Single replacements in a nanobody modeled against a clostridial DUF4879 protein

The binder covered a surface of strands and adjoining loops on the target, a DUF4879 domain-containing protein from Clostridia. The strands presented several tyrosines among aliphatic and acidic side chains, and beside them ran a polar loop containing threonine and asparagine. The binder was a nanobody (VHH) of 124 residues, numbered here sequentially along the chain. All structures and effects on binding were computed estimates, and none was tested experimentally.

Target sequence: MTVGSVSFAAPAAPLTDVMVYAVGSEQYGQYEYLDYDQIRTVEDHGGDPFYIVTADYGYSRQSSRIAKLNGIKLDYIGTEDIDTNGDSIVDVFLHYWDASGQTGGEFTYQATSENAPWNTYSDSIIIR

Starting design: QVQLQESGGGLVQAGGSLKLSCTASGLTLSKSLAGWFRQIARKKREFVASILSGDAYINYLDSVKGRFIISRDDAKNTLYLQMNSLKPEDTAVYYCAARELLGPGSSSTGYKYWGQGTQVTVSS

Predicted complex (target, then binder):
Amino acid sequence: MTVGSVSFAAPAAPLTDVMVYAVGSEQYGQYEYLDYDQIRTVEDHGGDPFYIVTADYGYSRQSSRIAKLNGIKLDYIGTEDIDTNGDSIVDVFLHYWDASGQTGGEFTYQATSENAPWNTYSDSIIIR
Amino acid sequence: QVQLQESGGGLVQAGGSLKLSCTASGLTLSKSLAGWFRQIARKKREFVASILSGDAYINYLDSVKGRFIISRDDAKNTLYLQMNSLKPEDTAVYYCAARELLGPGSSSTGYKYWGQGTQVTVSS
């Protein structure tokens, strides 16, 4: 699978980390963007819509991406591809997960690298 | 209308330090991809450092790693580049760049907004 406007077969960068990137919801009225290593949201979230955004740093296997709120798997909405250094090679993937109609709780995310060495990374946050 | 304004460039001796600033208007840097690029005379503009919203992801050009530190002050909507242990080869015009995040189903391969640049000159 190619990303961006250039179509060529290049080795995909392995996944090196994941994180919970942002939470947006009707209750807060916008996205709250999270700091690295943040363990709890500052704002209260919930309602409809209610979206949680995770970041993959590198390529993960699609079937390995598991997002859960209070132990219940969330539906995938879509991904934004980010090229952080302007070289036309995507290096960050923001995945959107649908928590609409729910309230806060423990959110967990994990994903496994598409390529060697096939490590699994995870992150979690308490959403108020 | 988005505007980016750099400051803090100047002349400095090798081994010295400078801190560059970039104040943004019309764009919230804490919710954006933001970064620094430089153009060394007679060379293509090159990536130096980037910070993705919330300090979530910081990336550096290998040759500046450990010497340069990108950061952001959200209250001032200002991006910084702390440049330490400067070398003559760091002499360049430094540009601030940014773009907003677009949401699911989007792909972007570049920075949309650019400052006019600030000259950094490192003498030996």

In the starting model, the binder's CDR2 lay over target Met19, Tyr21, Tyr57 and Val92, while CDR3 ran along the target segment around Glu80 and Asp81. All three CDRs reached target Thr84, and framework Phe47 rested against target Asn85. Each trial made one replacement in the working design, meaning the best design up to that point, and was compared with it.

Trial 1. For the L102Y variant, predicted affinity stayed about level with the working design. Binder Leu102, in CDR3, formed a hydrogen bond to target Glu80 through its backbone, and tyrosine kept it, as might be expected of a bond that does not involve the side chain. Elsewhere, binder Asn59 gained a hydrogen bond to target Thr84 and binder Ser107 met target Asp81, while binder Leu52 left target Val92. These shifts brought no net benefit, and leucine was retained.

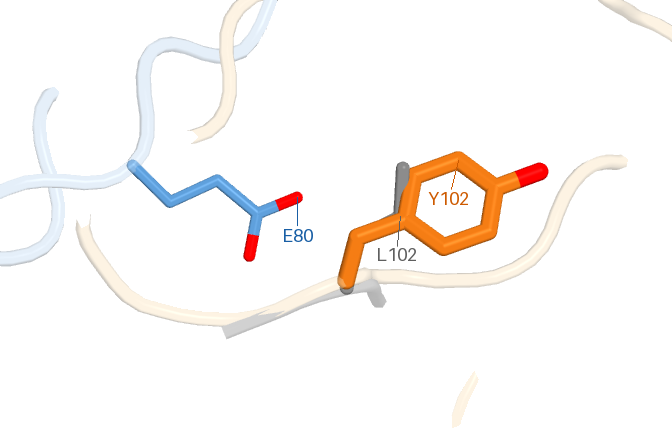
The L102Y replacement beside target Glu80, with the old side chain in gray, the new one in orange and the target in blue, as in all the close-ups. Only one of the repeated predictions is pictured each time, with dashes for its possible hydrogen bonds; a bond that most other predictions lack is treated as absent in the text.

Trial 2. Engineered into the working design, S50L greatly loosened predicted binding. Binder Ser50, in CDR2, had rested against target Thr84 and formed a hydrogen bond to its backbone. With leucine, the binder could not be placed reliably on the target, so no new contacts could be assigned. Leucine is larger than serine and has no hydroxyl, so it probably both removed the bond and crowded the target loop. Serine was retained.

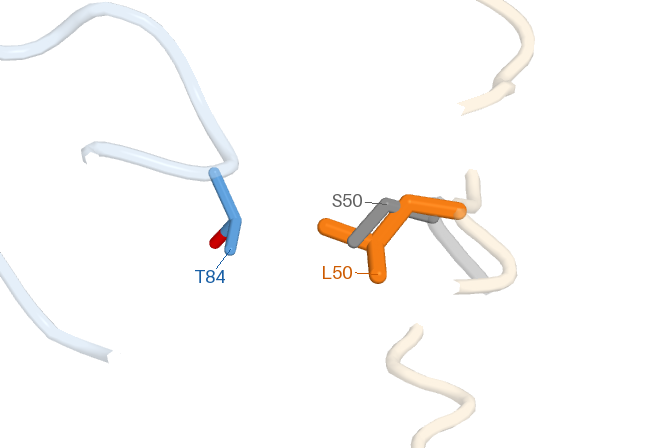
The S50L replacement beside target Thr84.

Trial 3. G103I was predicted to benefit binding and became the working design. Binder Gly103, in CDR3, had formed a backbone hydrogen bond to target Glu80, whereas isoleucine only grazed target Glu80 and Tyr96. Elsewhere, framework Phe37 came to rest on target Asn85 and Gly86, and binder Leu52 reached target Ile82. Binder Lys31 lost its hydrogen bond to target Gln30, and binder Ala56 lost both its contact with target Tyr21 and its backbone bond to target Tyr57. The new side chain's own contacts did not explain the gain. A branched residue restricts the backbone far more than glycine does, so it may have reshaped CDR3 and changed how the binder sat.

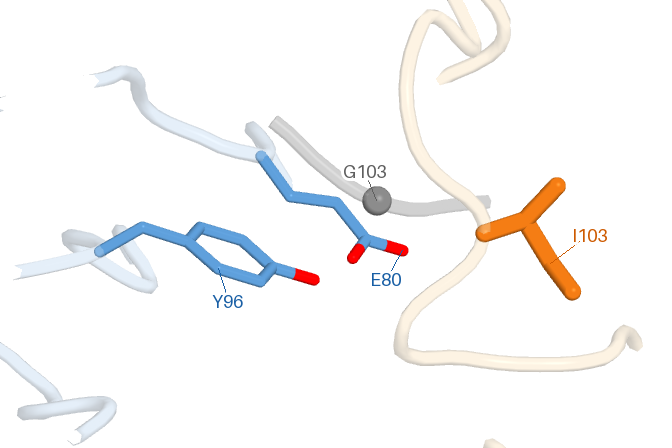
The G103I replacement with target Glu80 and Tyr96.

Trial 4. The Y111W variant's predicted affinity sank below that of the working design. Binder Tyr111, in CDR3, had lain against target Thr84 and formed a hydrogen bond to its backbone. Tryptophan kept the contact but not the bond. Binder Phe37 also left target Asn85, and the backbone bond between binder Thr109 and target Asp83 disappeared. An aromatic ring alone seemed insufficient here, probably because the tyrosine hydroxyl reached a backbone group that the bulkier indole could not. Tyrosine was retained.

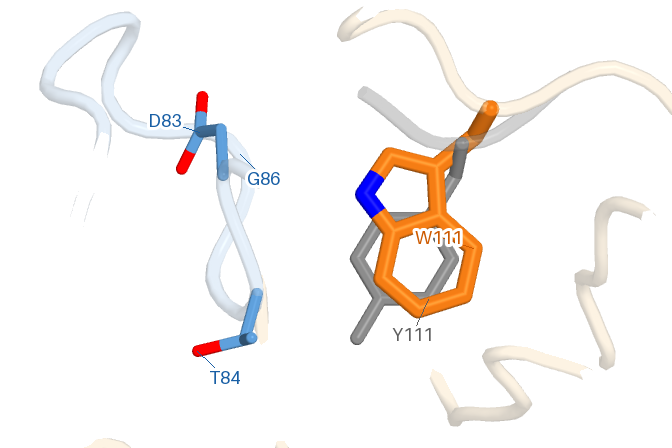
The Y111W replacement with target Asp83, Thr84 and Gly86.

Trial 5. E100R was flagged for a large predicted loss of affinity and was discarded. Binder Glu100, in CDR3, had only marginal contact with target Glu80, and the same was true of arginine. A positive charge might seem suited to an acidic surface, but no salt bridge formed at this position. Instead, binder Arg99 lost its hydrogen bond to the backbone of target Asp81, binder Phe37 left target Asn85, and binder Leu52 left target Ile82. The damage therefore appeared indirect, perhaps because a charge reversal next to Arg99 disturbed the shape of CDR3.

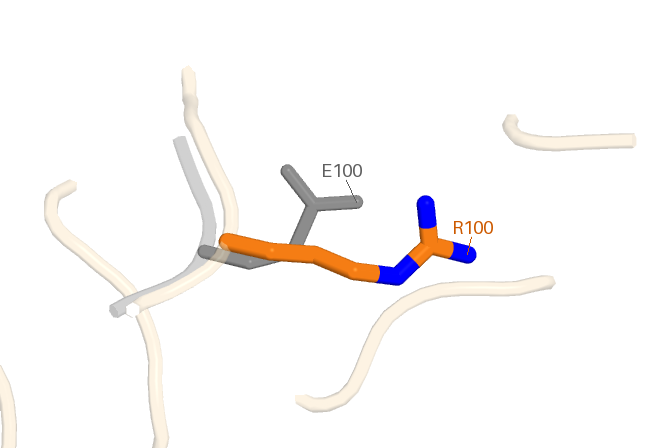
The E100R replacement, with no target residue near enough to be drawn.

Trial 6. For the K31N variant, computed affinity remained about the same. Binder Lys31, in CDR1, lay against target Tyr33, and asparagine did likewise. The backbone of binder Leu101 gained a hydrogen bond to target Tyr33, while binder Leu52 lost contact with target Ile82. Neither the length nor the charge of lysine appeared necessary for resting on this ring, but the replacement offered no advantage and was not kept.

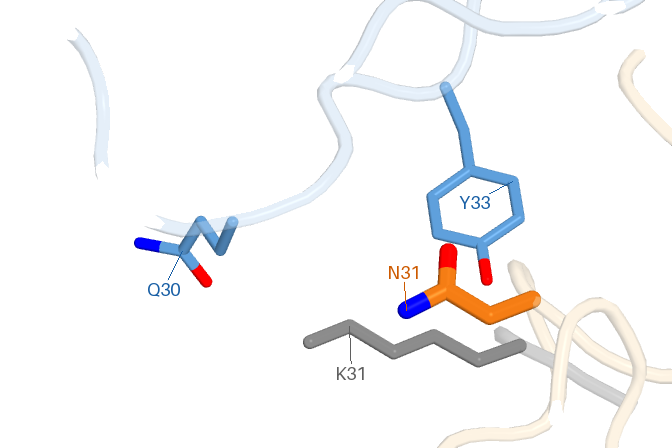
The K31N replacement with target Gln30 and Tyr33.

Trial 7. Introduced into the working design, G54Y left predicted binding essentially unchanged. Binder Gly54, in CDR2, lay at the fringe of target Asp35, and tyrosine made no closer contact. The position evidently had room for a large ring, but that ring found no target surface to cover. Glycine stayed in the working design.

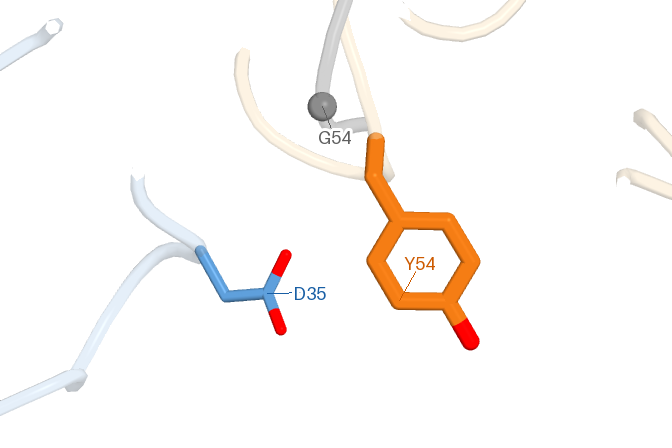
The G54Y replacement near target Asp35.

Trial 8. S53G was predicted to be neutral for binding and was not adopted. Binder Ser53, in CDR2, had formed a hydrogen bond to target Tyr21 and leaned on target Tyr33. Glycine gave up the Tyr33 contact but bonded to Tyr21 through its backbone. The backbone of binder Lys31 also gained a bond to target Tyr33, while binder Leu52 left target Ile82. Backbone groups may thus have compensated for the missing hydroxyl.

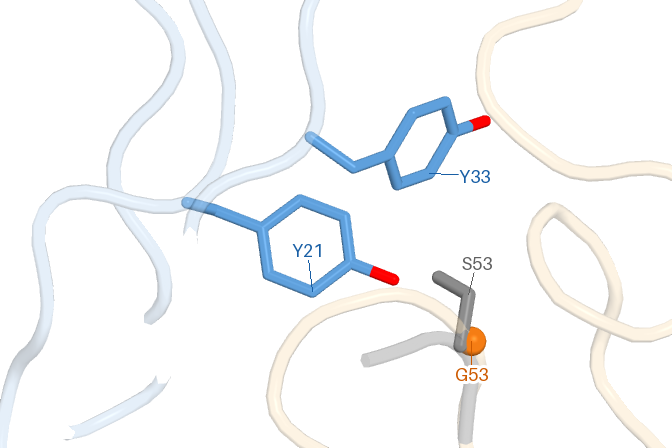
The S53G replacement with target Tyr21 and Tyr33.

Trial 9. The L101F variant's modeled affinity fell far below that of the working design. Binder Leu101, in CDR3, had nestled against target Ile82, a pairing of two aliphatic side chains. With phenylalanine, no dependable arrangement of the complex emerged. Because both residues are hydrophobic, shape was the likelier cause, with the rigid, wider ring unable to fit the space that leucine occupied. Leucine was retained.

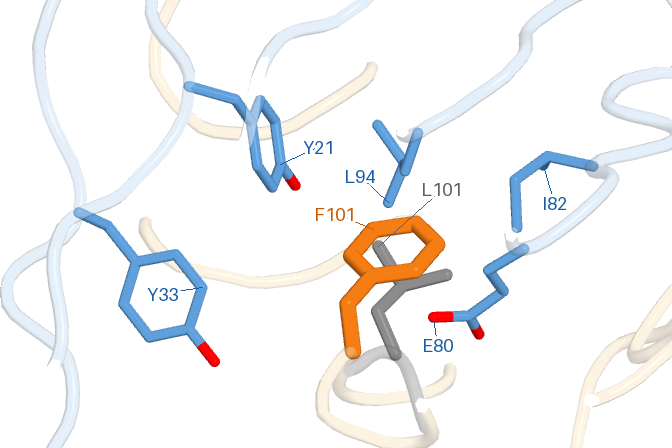
The L101F replacement among target Tyr21, Tyr33, Glu80, Ile82 and Leu94.

Trial 10. G54K registered as having little predicted effect on affinity and was not kept. Like the glycine it replaced in CDR2, lysine only brushed target Asp35, and the opposite charges formed no salt bridge. Binder Leu52 left target Ile82, binder Ser53 lost its hydrogen bond to target Tyr21, and binder Arg99 lost its bond to the backbone of target Asp81. The level outcome suggested that these contacts were not individually decisive, which also meant that the Leu52 and Arg99 losses were unlikely to explain trial 5 by themselves.

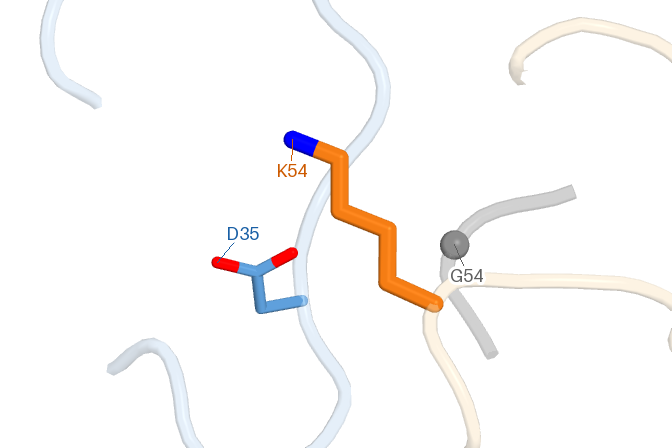
The G54K replacement near target Asp35.

Trial 11. For the L102W variant, predicted affinity fell sharply. In the working design, binder Leu102 in CDR3 sat against target Tyr31, Tyr33 and Val53 while keeping its backbone bond to target Glu80. Tryptophan left the binder without a credible position on the target, probably because the indole was too large for this hydrophobic site. Tyrosine had been tolerated in trial 1, so aromatic character alone was not an adequate explanation. That trial, however, preceded G103I and used a model in which Leu102 lacked these side-chain contacts. Leucine was retained.

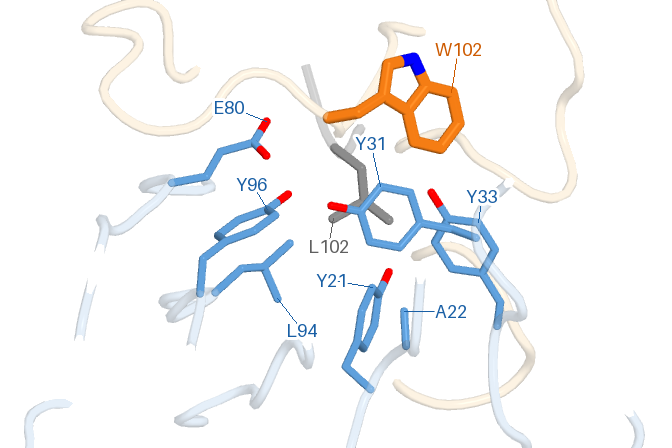
The L102W replacement among target residues including Tyr31, Tyr33, Glu80 and Tyr96.

Trial 12. Built into the working design, L33F severely weakened predicted binding. Binder Leu33, in CDR1, had rested on target Thr84, and the phenylalanine variant gave no trustworthy model of the complex. Binder Ser50, Tyr57 and Tyr111 converged on the same threonine, so there was probably little space for a larger side chain. The replacement was discarded.

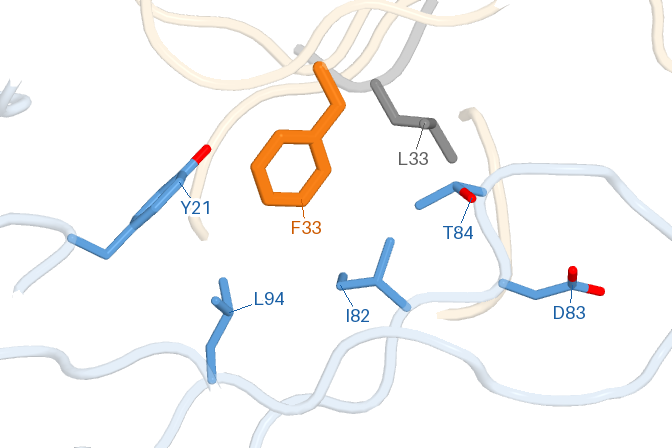
The L33F replacement with target Tyr21, Ile82, Asp83, Thr84 and Leu94.

Trial 13. G54N was predicted to favor binding and was carried forward alongside G103I. Where binder Gly54 had only skirted target Asp35, asparagine lay against target Met19, with no other change in contacts. Neither tyrosine nor lysine had made this contact or improved on glycine, so simply adding a side chain was not enough. The compact amide may have been the right size to settle beside the methionine, and asparagine also tolerates many of the turn conformations usually occupied by glycine.

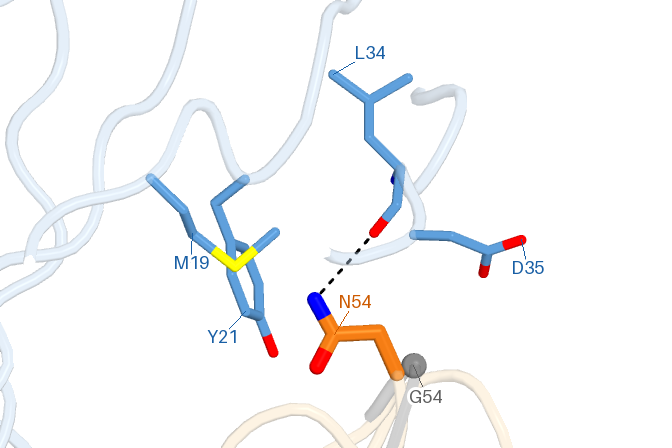
The G54N replacement with target Met19, Tyr21, Leu34 and Asp35.

Trial 14. The S50L variant, now made with G103I and G54N present, had a predicted affinity far below that of the working design. Binder Ser50 still touched target Thr84 and bonded to its backbone, and leucine again left the binder's placement uncertain. The same result in two backgrounds strengthened the inference that this position needed a small hydrogen-bonding side chain. Serine was retained.

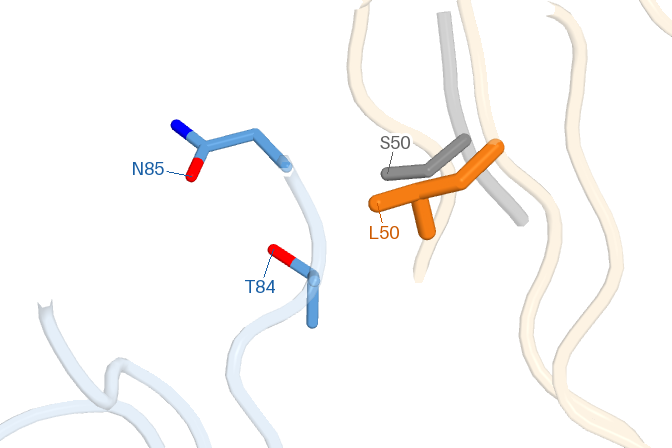
The S50L replacement with target Thr84 and Asn85.

Trial 15. S30G was flagged as making little difference to predicted affinity. Binder Ser30, in CDR1, was at the very edge of the interface near target Tyr33, and glycine was similarly remote. No other contacts changed, consistent with a hydroxyl that contributed little at the interface. The working design was left as it was.

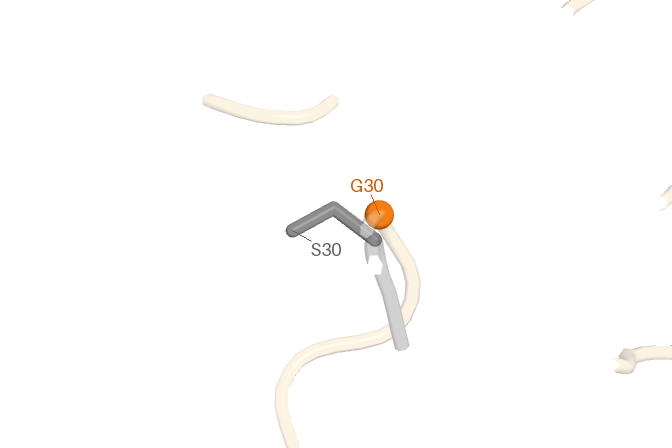
The S30G replacement, with no target residue within drawing range.

Trial 16. For the Y57N variant, modeled affinity held roughly steady. Binder Tyr57, in CDR2, had spanned target Tyr57, Thr84 and Val92, whereas the shorter asparagine reached only target Tyr57. Binder Ser50 also stopped resting against target Thr84, although it kept its hydrogen bond. The contacts did not explain why this loss of coverage cost so little. Tyrosine was retained.

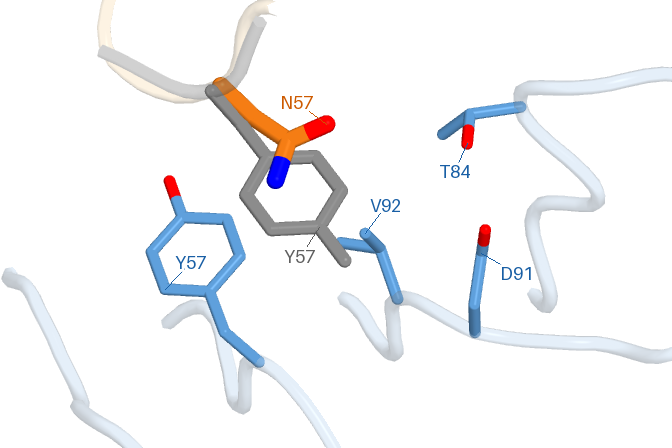
The Y57N replacement with target Tyr57, Thr84, Asp91 and Val92.

Trial 17. Engineered into the working design, A56F tightened predicted binding and was adopted. Binder Ala56, in CDR2, had touched target Tyr36, and phenylalanine lay against both target Tyr36 and target Tyr57. The neighboring binder Tyr57 also gained a hydrogen bond to target Asp91. The ring probably covered aromatic surface that a methyl group could not reach, although the new hydrogen bond may have shared in the gain.

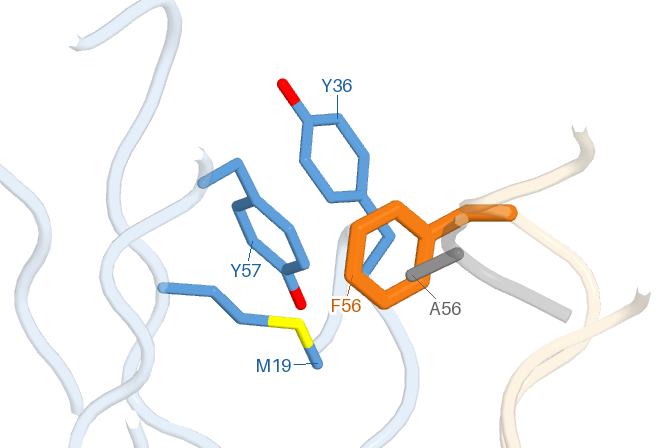
The A56F replacement with target Met19, Tyr36 and Tyr57.

The best design overall carried G54N+A56F+G103I. Its predicted binding was far better than that of the starting design, and its interface was modeled with confidence.

Final design: QVQLQESGGGLVQAGGSLKLSCTASGLTLSKSLAGWFRQIARKKREFVASILSNDFYINYLDSVKGRFIISRDDAKNTLYLQMNSLKPEDTAVYYCAARELLIPGSSSTGYKYWGQGTQVTVSS

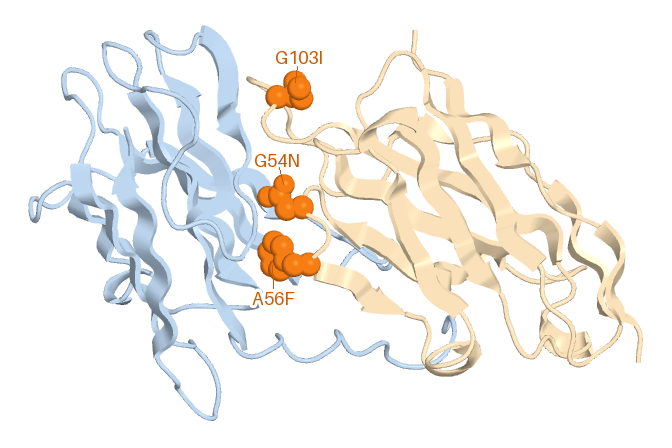
The final complex, with the target in pale blue, the binder in pale orange and the side chains that differ from the start as orange spheres.

The predictions favored a binder that fitted closely around target Thr84 and Asn85. Binder Ser50 and Tyr111 supplied hydroxyls to the Thr84 backbone, Leu33 lay against the same residue, and framework Phe37 and Phe47 covered Asn85. Along the strands, the models favored leucine at binder position 101 against target Ile82, and at position 102 against target Tyr31, Tyr33 and Val53. Binder Arg99 formed a salt bridge with target Glu80 and binder Thr109 paired with the backbone of target Asp83, although neither was varied.

The predicted gains came from an aromatic ring at binder position 56 against target Tyr36 and Tyr57, a compact amide at position 54, and isoleucine in place of glycine at position 103. The last two made no substantial target contact in the final model and may have acted through loop shape. Binder positions 30, 31, 53 and 57 tolerated the smaller residues tried, while a charge placed near an acidic target residue brought no benefit. The changes to avoid, according to the predictions, were arginine at binder position 100 and added bulk where the fit already appeared close: leucine at 50, phenylalanine at 33 or 101, and tryptophan at 102 or 111.